The target is a subtilase-type protease inhibitor from Streptomycetaceae: MKTLHMVAATTLILLAAQAPALGQGVVPDPNPGLQLTVAARDGSWARSAGLACDPFPHGSHPLAVPACTALSAANGDFDALPGQPGVCRDPYQPVAVSARGEFHGHPVDWRKKFANLCVLKAATGPVFAFARG

The starting design is a 94-residue minibinder: NIYEEIKEEVLERLEEILKEYGLKNEVLSNGVVVYIKDSIYQFDVYFKDGKLRLDLFDFDKGSGSTDIFIPLPRGEEKDYEKIKKAVEKLIAQN

In silico complex, binder last:
Amino acid sequence: MKTLHMVAATTLILLAAQAPALGQGVVPDPNPGLQLTVAARDGSWARSAGLACDPFPHGSHPLAVPACTALSAANGDFDALPGQPGVCRDPYQPVAVSARGEFHGHPVDWRKKFANLCVLKAATGPVFAFARG
Amino acid sequence: NIYEEIKEEVLERLEEILKEYGLKNEVLSNGVVVYIKDSIYQFDVYFKDGKLRLDLFDFDKGSGSTDIFIPLPRGEEKDYEKIKKAVEKLIAQN
């Protein structure tokens, strides 16, 4: 009994060559691709966003497309993210930053401290732009 | 769906546990940030191998293992006792 369930025409049928059988006991993994976190070190706030770049940019991240573009340009290396030029004169209000999960099927477990949100933006561009303490 | 329901339940229970220990925390969509003195930790909640798993992440030292998982569709009190022990260990380390 072929379960074709009206999943898009011929293309999904080709993809359905890998269709999961009901009752296999394997539950689909509902994790977001990346969980991105920015936490004020003084404990006053924390923000997070989910970012998946496969098969296309999506998630709760408000700038998913430019964030995935930046990550692709850096080959998933958060220390290699293209930043923005500029001088930060903002006060010292340090943030703890993390990225955890997967990008293009590779595990991500990254953390870094930044002197303030301005320095964070300069170093990471749109990737952590969801934080506004 | 069942994934969102168990995740919400675990995050709420984790927040309650942390409050019982008097720990400042911030609840996120897939985890909880915990502040203990000058240290910042995060419990990450994710699904793997048909279970909800909790990992402990130290923002200064990196990931640690908690060996905590909660079976679907819901956990038992013994699973939450493991969380309480992990919290007590964090307090003792600081």

The site spans the target's strands at Q35 to A40, W45 to S48, A96 to R100 and D109 to R111, along with the R41 to S44 loop and a loop carrying V27, P30 and N31. All structures and binding changes described here are computational predictions, not experimental observations. Each round alters the parent sequence, meaning the best design so far.

## Round 1: D58→I

Binder D58, in strand 4, only grazes target R111. What happens when isoleucine takes its place?

Computed binding goes down sharply, and the replacement is dropped. The variant has no reliable placement on the target. So slight a contact does not explain the loss, though aspartate may help shape the binder loop that follows.

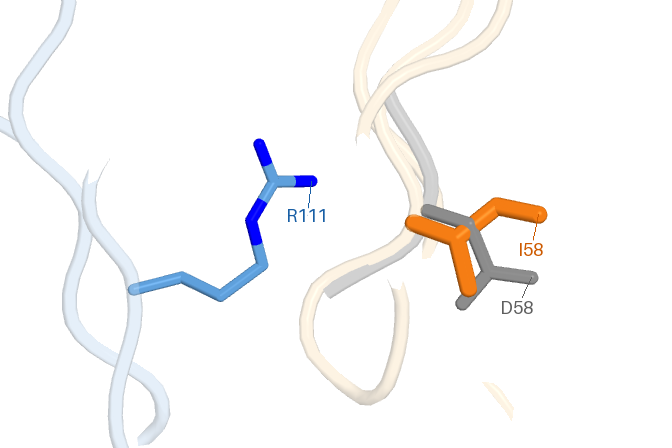
D58→I beside target R111, with the old side chain in gray, the new one in orange and target residues in blue. Each close-up shows one of several predicted models, with close polar atoms joined by dashes; the discussion ignores those that don't recur across predictions.

## Round 2: Y46→S

Binder Y46, in strand 3, makes marginal contact with target N31. How does the much smaller serine fare?

The modelled interaction gets stronger, and S46 enters the parent sequence. Serine also just brushes target N31, so the differences lie elsewhere. Backbone hydrogen bonds to target R111 form at binder D58 and G64 and disappear at D60, while binder N30 and S63 lose their bonds to target Q35 and R100, respectively. Removing the ring may let the binder settle differently.

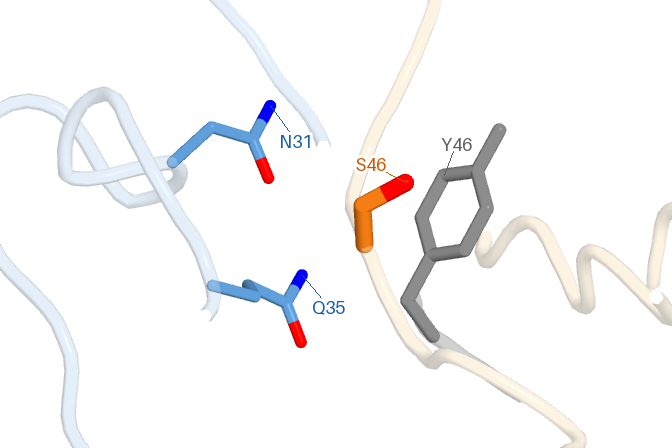
Y46→S with target N31 and Q35.

## Round 3: F59→N

The ring of binder F59 reaches from a loop to lie against target T37, A96, V97 and S98. What does asparagine do here?

This variant is far less likely to bind, by the model, so F59 stays. No dependable bound arrangement emerges. In this parent sequence, a small polar amide apparently cannot stand in for the ring's broad packing surface.

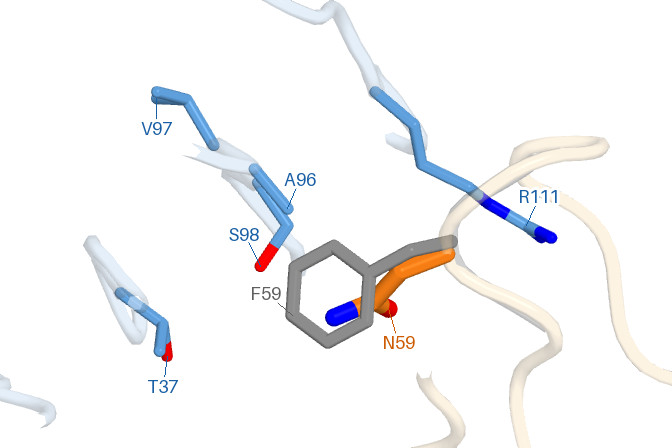
F59→N overlaid on the parent's pose, with target T37, A96, V97, S98 and R111.

## Round 4: K24→R

Binder loop residue K24 rests on target G43 and hydrogen-bonds to the backbone of target D42 and G43. Does it matter which positive side chain sits here?

It does: the modelled interaction gets much weaker, and K24 is kept. Arginine holds on to target G43 but loses the bond to D42, and the backbone bonds to target R111 revert to their arrangement before round 2. The broader guanidinium group may fit this turn poorly, although the contacts change little for so large a loss.

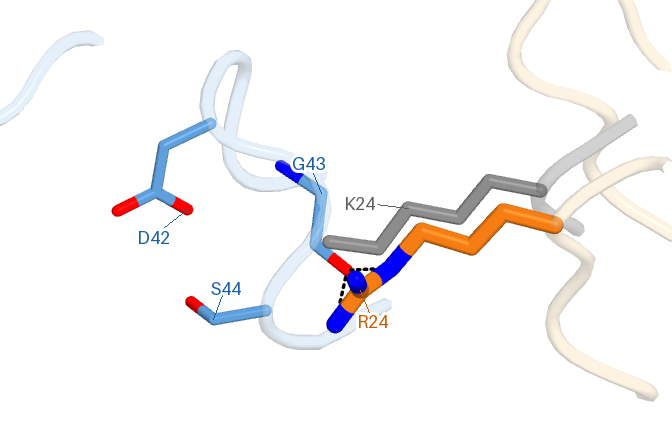
K24→R next to target D42, G43 and S44.

## Round 5: F59→D

Binder F59 still covers target T37 and A96 to S98. What follows if it becomes a negatively charged aspartate?

Computed binding falls steeply, leaving the parent sequence unchanged. The model cannot place the variant with confidence. Aspartate offers little packing surface, and its charge is probably costly to shield from water against these uncharged residues.

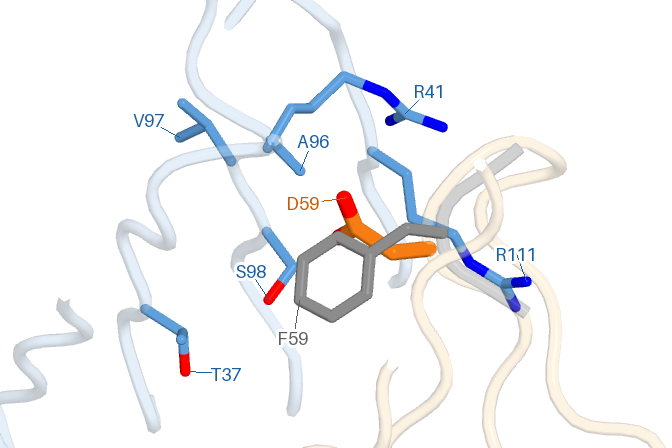
F59→D overlaid on the parent's pose, with target T37, R41, A96 to S98 and R111.

## Round 6: F47→N + D60→G

Binder F47, in strand 3, leans on target P30 and makes a backbone hydrogen bond to N31, while binder loop residue D60 forms a salt bridge with target R41. What comes of replacing both?

The modelled interaction becomes far weaker, and neither replacement is kept. The binder sits in a different pose, where N47 has no lasting target contact and G60 makes a backbone hydrogen bond to target R41. Lost packing, the missing salt bridge or glycine's flexibility could each contribute.

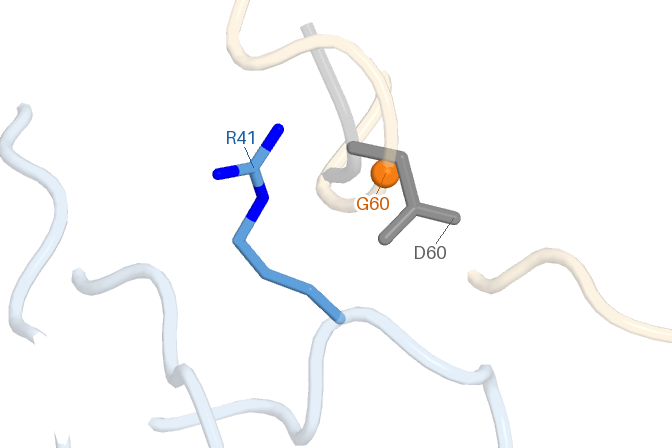
D60→G near target R41, with the parent binder overlaid on the variant's pose.

## Round 7: S29→Y + D60→A

In the binder's loops, S29 lightly touches target S48 and D60 pairs with the charge of target R41. How does the design respond to tyrosine and alanine at these positions?

By the model, it is much less likely to bind, and the pair is set aside. No convincing complex is predicted. As in round 6, the acid facing target R41 is gone, but crowding by the tyrosine could equally be responsible.

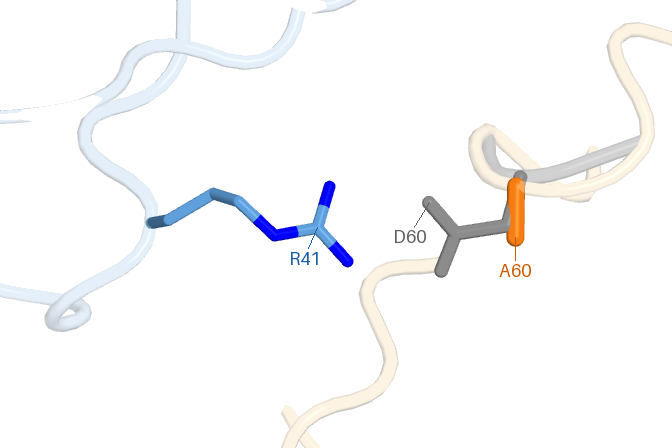
D60→A overlaid on the parent's pose, with target R41.

## Round 8: F47→L

Binder F47 meets target P30 with its ring and N31 through a backbone hydrogen bond. What is the effect of leucine, which is hydrophobic but not aromatic?

Computed binding goes down a long way, so F47 remains. Leucine still lies against target P30, but the bond to N31 disappears, as does the one from binder G64 to target R111. In this parent sequence, the ring may help hold the backbones in alignment.

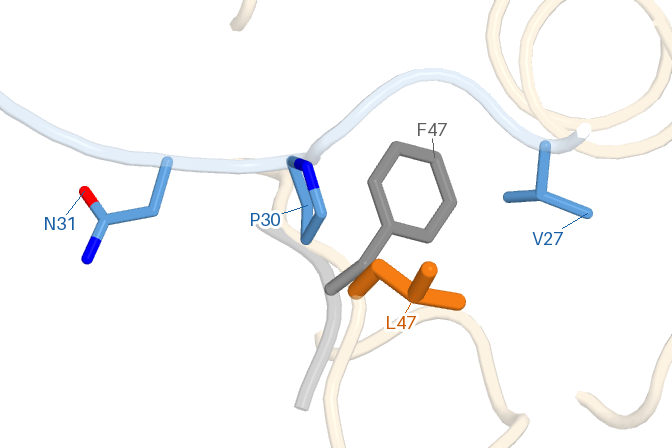
F47→L with target V27, P30 and N31.

## Round 9: Y35→I

From strand 2, binder Y35 hydrogen-bonds to the backbone of target A40 and sits against G43. How does isoleucine compare?

The modelled interaction is much weaker, and Y35 is retained. The variant's position on the target is uncertain. Isoleucine has neither tyrosine's reach nor its hydroxyl, both of which plausibly suit the exposed backbone around this target loop.

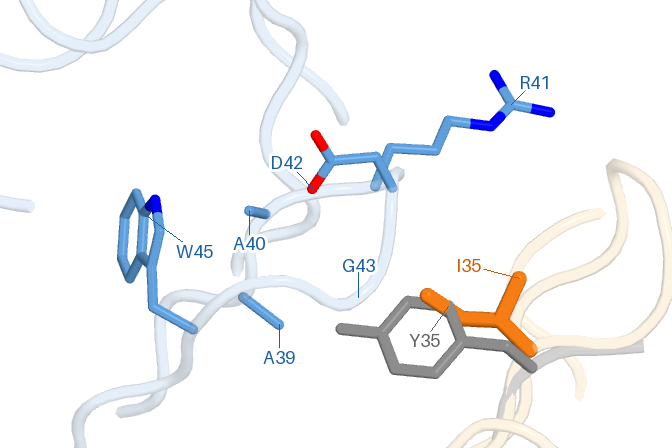
Y35→I with target A39 to G43 and W45.

## Round 10: E26→H

Binder E26, in strand 1, lies along target W45 and A46. What changes with histidine?

Computed binding goes up, and H26 joins S46 in the parent sequence. Histidine keeps the packing and adds hydrogen bonds to the backbone of target G43 and W45. Binder V33 now meets target A46, while binder K24 and G64 lose their bonds to target G43 and R111, respectively. The new bonds may help, as may simply removing a negative charge from beside backbone carbonyls.

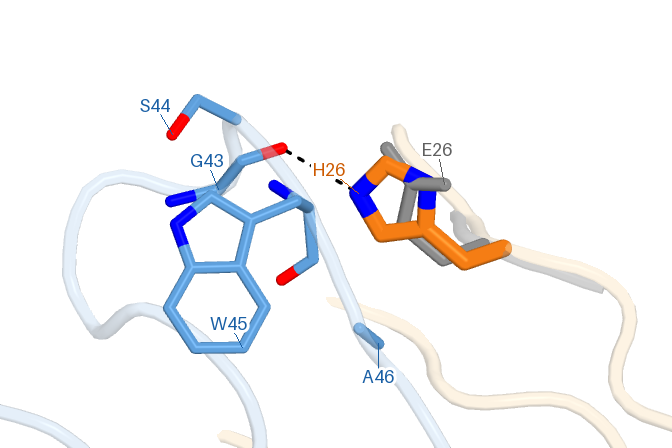
E26→H with target G43, S44, W45 and A46.

## Round 11: H26→W

Binder H26 bonds to the backbone of target G43 and W45 and rests on W45 and A46. What does a larger ring do?

The modelled interaction holds about level, so H26 stays. Tryptophan extends the packing to target S44 and keeps the bond to G43, but gives up the bond to W45. Those changes may offset each other at a position with room to spare.

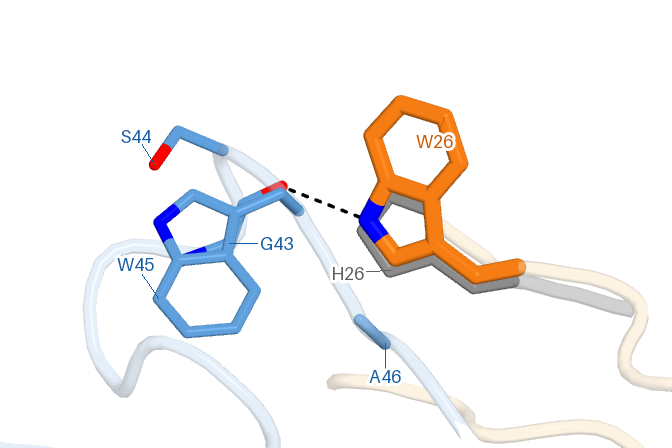
H26→W with target G43, S44, W45 and A46.

## Round 12: D67→S + Q93→E

Neither binder D67, in strand 5, nor binder Q93, in helix 2, has a persistent target contact. What happens when the first loses a negative charge and the second gains one?

Computed binding is essentially unchanged, and the pair is not carried forward. Both new residues stay clear of the target, although binder Y3 picks up contact with target P30. Distance from the interface and an unaltered net charge probably account for the result.

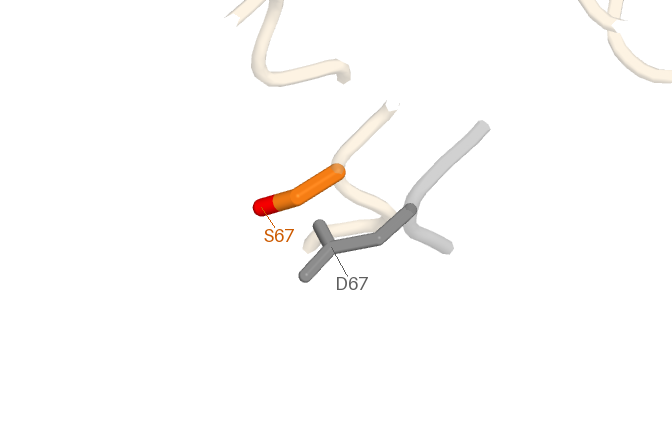
D67→S, with no target residue near enough to be drawn.

## Round 13: V33→H + Y35→R

In binder strand 2, V33 touches target A46, while Y35 lies against target A40, R41 and G43 and bonds to the A40 backbone. How do histidine and arginine fare together?

The design is less likely to bind, by the model, and the parent sequence stands. Binder H33 contacts target A39 and A46, while binder R35 shifts to target D42 and the R41 backbone. Among other changes, binder H26 loses its bond to target W45. Losing tyrosine's fit would agree with round 9, but the two replacements cannot be separated.

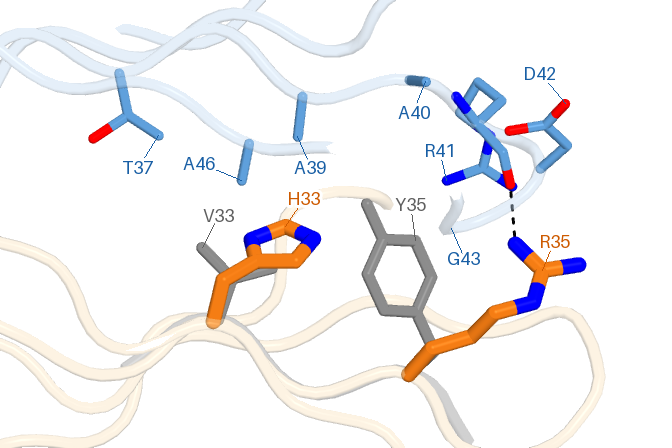
V33→H + Y35→R with target T37, A39 to G43 and A46.

## Round 14: F59→N

Binder F59 continues to cover target T37, A96, V97 and S98. What does asparagine do now that the parent sequence carries H26?

This time computed binding stays about the same, and F59 is kept. Binder N59 hydrogen-bonds to target S98. Binder F57 loses its packing against target S98 and R111, and binder K61 its bond to R111, while binder Y3 gains bonds to the backbone of target V27 and P28.

Only E26→H distinguishes this variant from that of round 3. A better fit at binder position 26 may let the complex tolerate the loss of the ring.

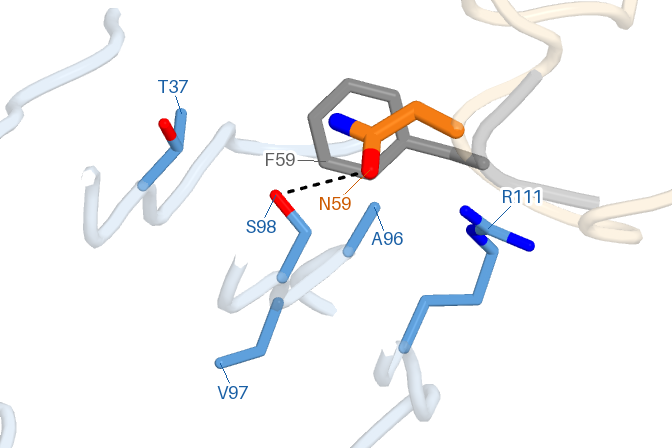
F59→N with target T37, A96, V97, S98 and R111.

## Round 15: H26→M + Q42→M

Binder H26 packs and hydrogen-bonds along target G43 to A46, and binder Q42, in strand 3, does both with target T37. What results from methionine at each position?

The modelled interaction gets stronger, and both replacements pass into the parent sequence. Those hydrogen bonds are gone, but binder M26 still rests on target W45 and A46, and binder M42 on target T37. Binder N30 gains contact with target Q35 and a bond to S48. Flexible nonpolar chains may suit these surfaces and cost less to bury, though neither replacement can be credited alone.

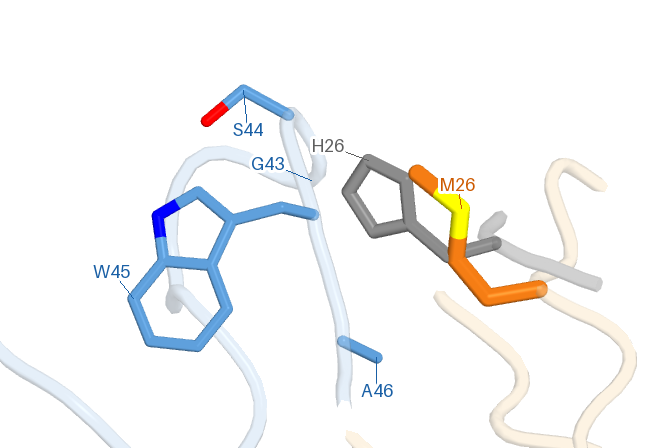
H26→M with target G43, S44, W45 and A46.

## Round 16: D55→K + F57→I

In binder strand 4, D55 forms a salt bridge with target R100, and F57 lies across target S98, R100 and R111. What follows from reversing the charge and exchanging the ring for isoleucine?

Computed binding goes down, so both replacements are discarded. Binder K55 touches target R100 without a salt bridge, and binder I57 reaches only target R111. Repulsion between like charges and reduced packing are both plausible causes.

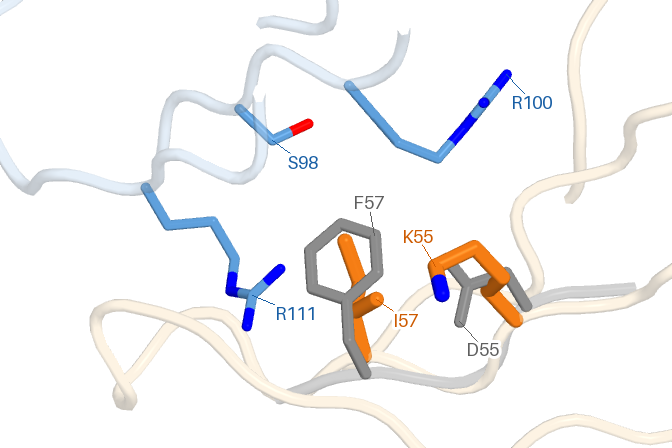
D55→K + F57→I with target S98, R100 and R111.

## Round 17: F47→I

Binder F47 still sits on target P30 and makes its backbone hydrogen bond to N31. How does isoleucine behave here?

By the model, the variant is about as likely to bind as the parent sequence, which keeps F47. Isoleucine only skims target P30 and lacks the bond to N31, and binder Y3 loses contact with target V27. The contacts do not explain why this is tolerated when leucine was so costly in round 8. The intervening replacements at binder positions 26 and 42 may have reduced reliance on this patch.

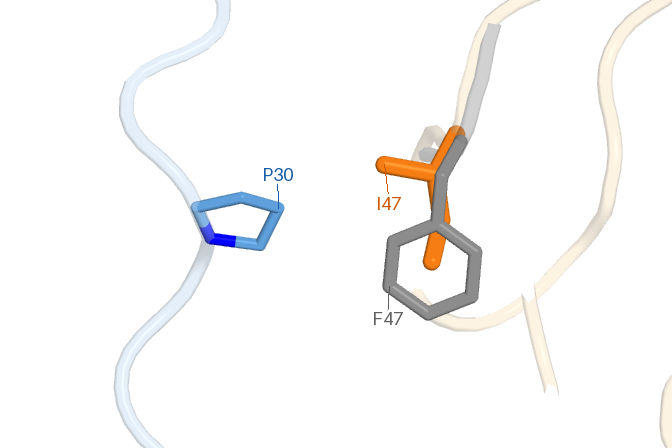
F47→I near target P30, with the parent binder overlaid on the variant's pose.

## Round 18: M26→T

Binder M26 stretches over target W45 and A46. What does the shorter, branched threonine do?

The modelled interaction hardly changes, and M26 stays. Threonine contacts only target A46. Binder Y35 loses its bond to target A40 and its packing against R41, while binder K24 gains a bond to the backbone of target D42. A long side chain seems unnecessary at position 26.

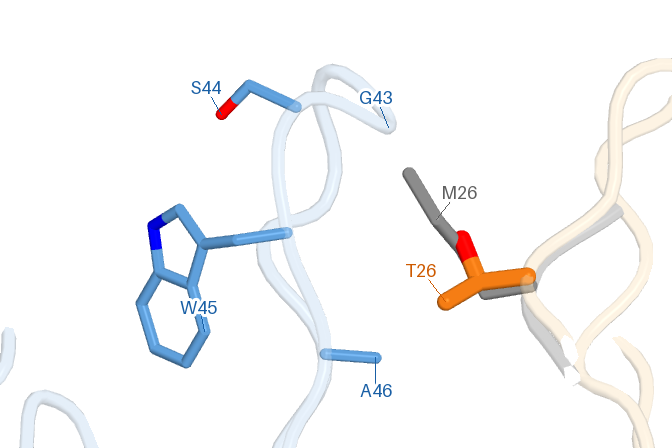
M26→T with target G43, S44, W45 and A46.

## Round 19: N1→R + L28→F

Binder N1, at the chain's start, has no stable target contact, while binder L28, in strand 1, nestles against target A46, R47 and S48. What happens when both grow larger?

Computed binding drops heavily, and neither replacement is adopted. The model finds no trustworthy pose. A rigid ring crowding the space that leucine fills is the likelier cause, but a contribution from the arginine cannot be excluded.

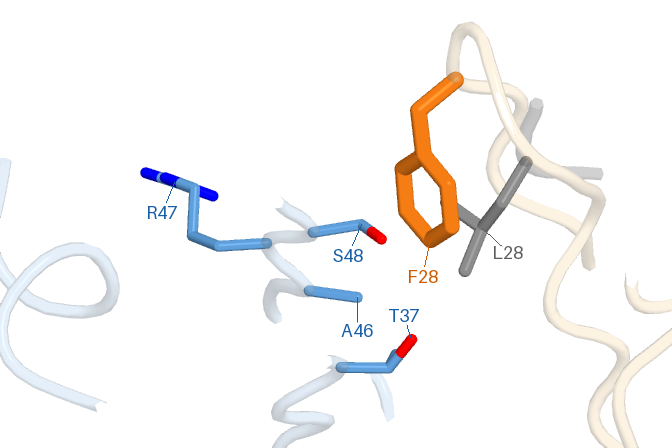
L28→F with target T37, A46, R47 and S48.

## The resulting design

The best design overall is the one from round 15: NIYEEIKEEVLERLEEILKEYGLKNMVLSNGVVVYIKDSIYMFDVSFKDGKLRLDLFDFDKGSGSTDIFIPLPRGEEKDYEKIKKAVEKLIAQN

It differs from the start by E26→M + Q42→M + Y46→S. By the model it is far more likely to bind, and its interface is predicted with confidence.

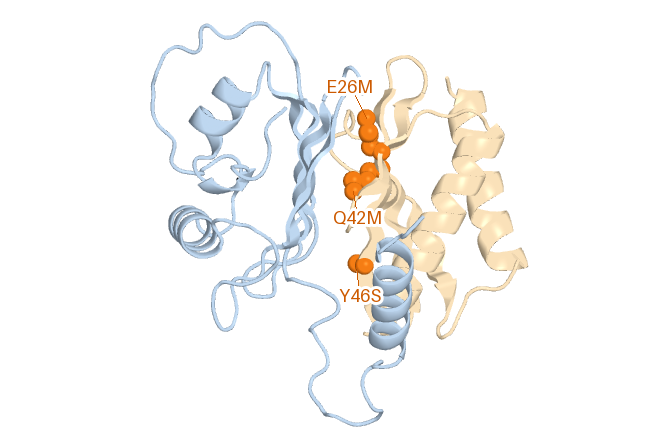
The whole final complex, with the target in pale blue, the binder in pale orange and side chains that differ from the start as orange spheres.

## What the target wants from a binder

Along target A40 to S48, the predictions favor lysine at binder position 24 and tyrosine at 35, both able to hydrogen-bond to the target's backbone. Arginine at 24 and isoleucine at 35 each lower computed binding greatly. Binder position 26 appears to prefer an uncharged residue to glutamate, with little regard for size. Leucine at binder 28 and methionine at 42, the latter against target T37, are also favored, though only on evidence from paired replacements. At binder 46, serine does better than tyrosine despite minimal contact.

Around the target's arginines, the favored designs pair binder D60 with target R41, and binder D44 and D55 with target R100. Binder F57 packs across target R100 and R111, and the binder backbone that follows hydrogen-bonds to R111. Every variant that removes D55, F57 or D60 fares worse, although none is tested alone.

Phenylalanine is the safest predicted choice at binder 47, against target P30, and at binder 59, against target A96 to S98. Both positions accept a replacement in a later parent sequence, so their importance seems to depend on the rest of the interface. Overall, the predictions argue against stripping acids from beside the target's arginines, adding bulk at binder 28, or assuming that a chemically similar replacement is harmless.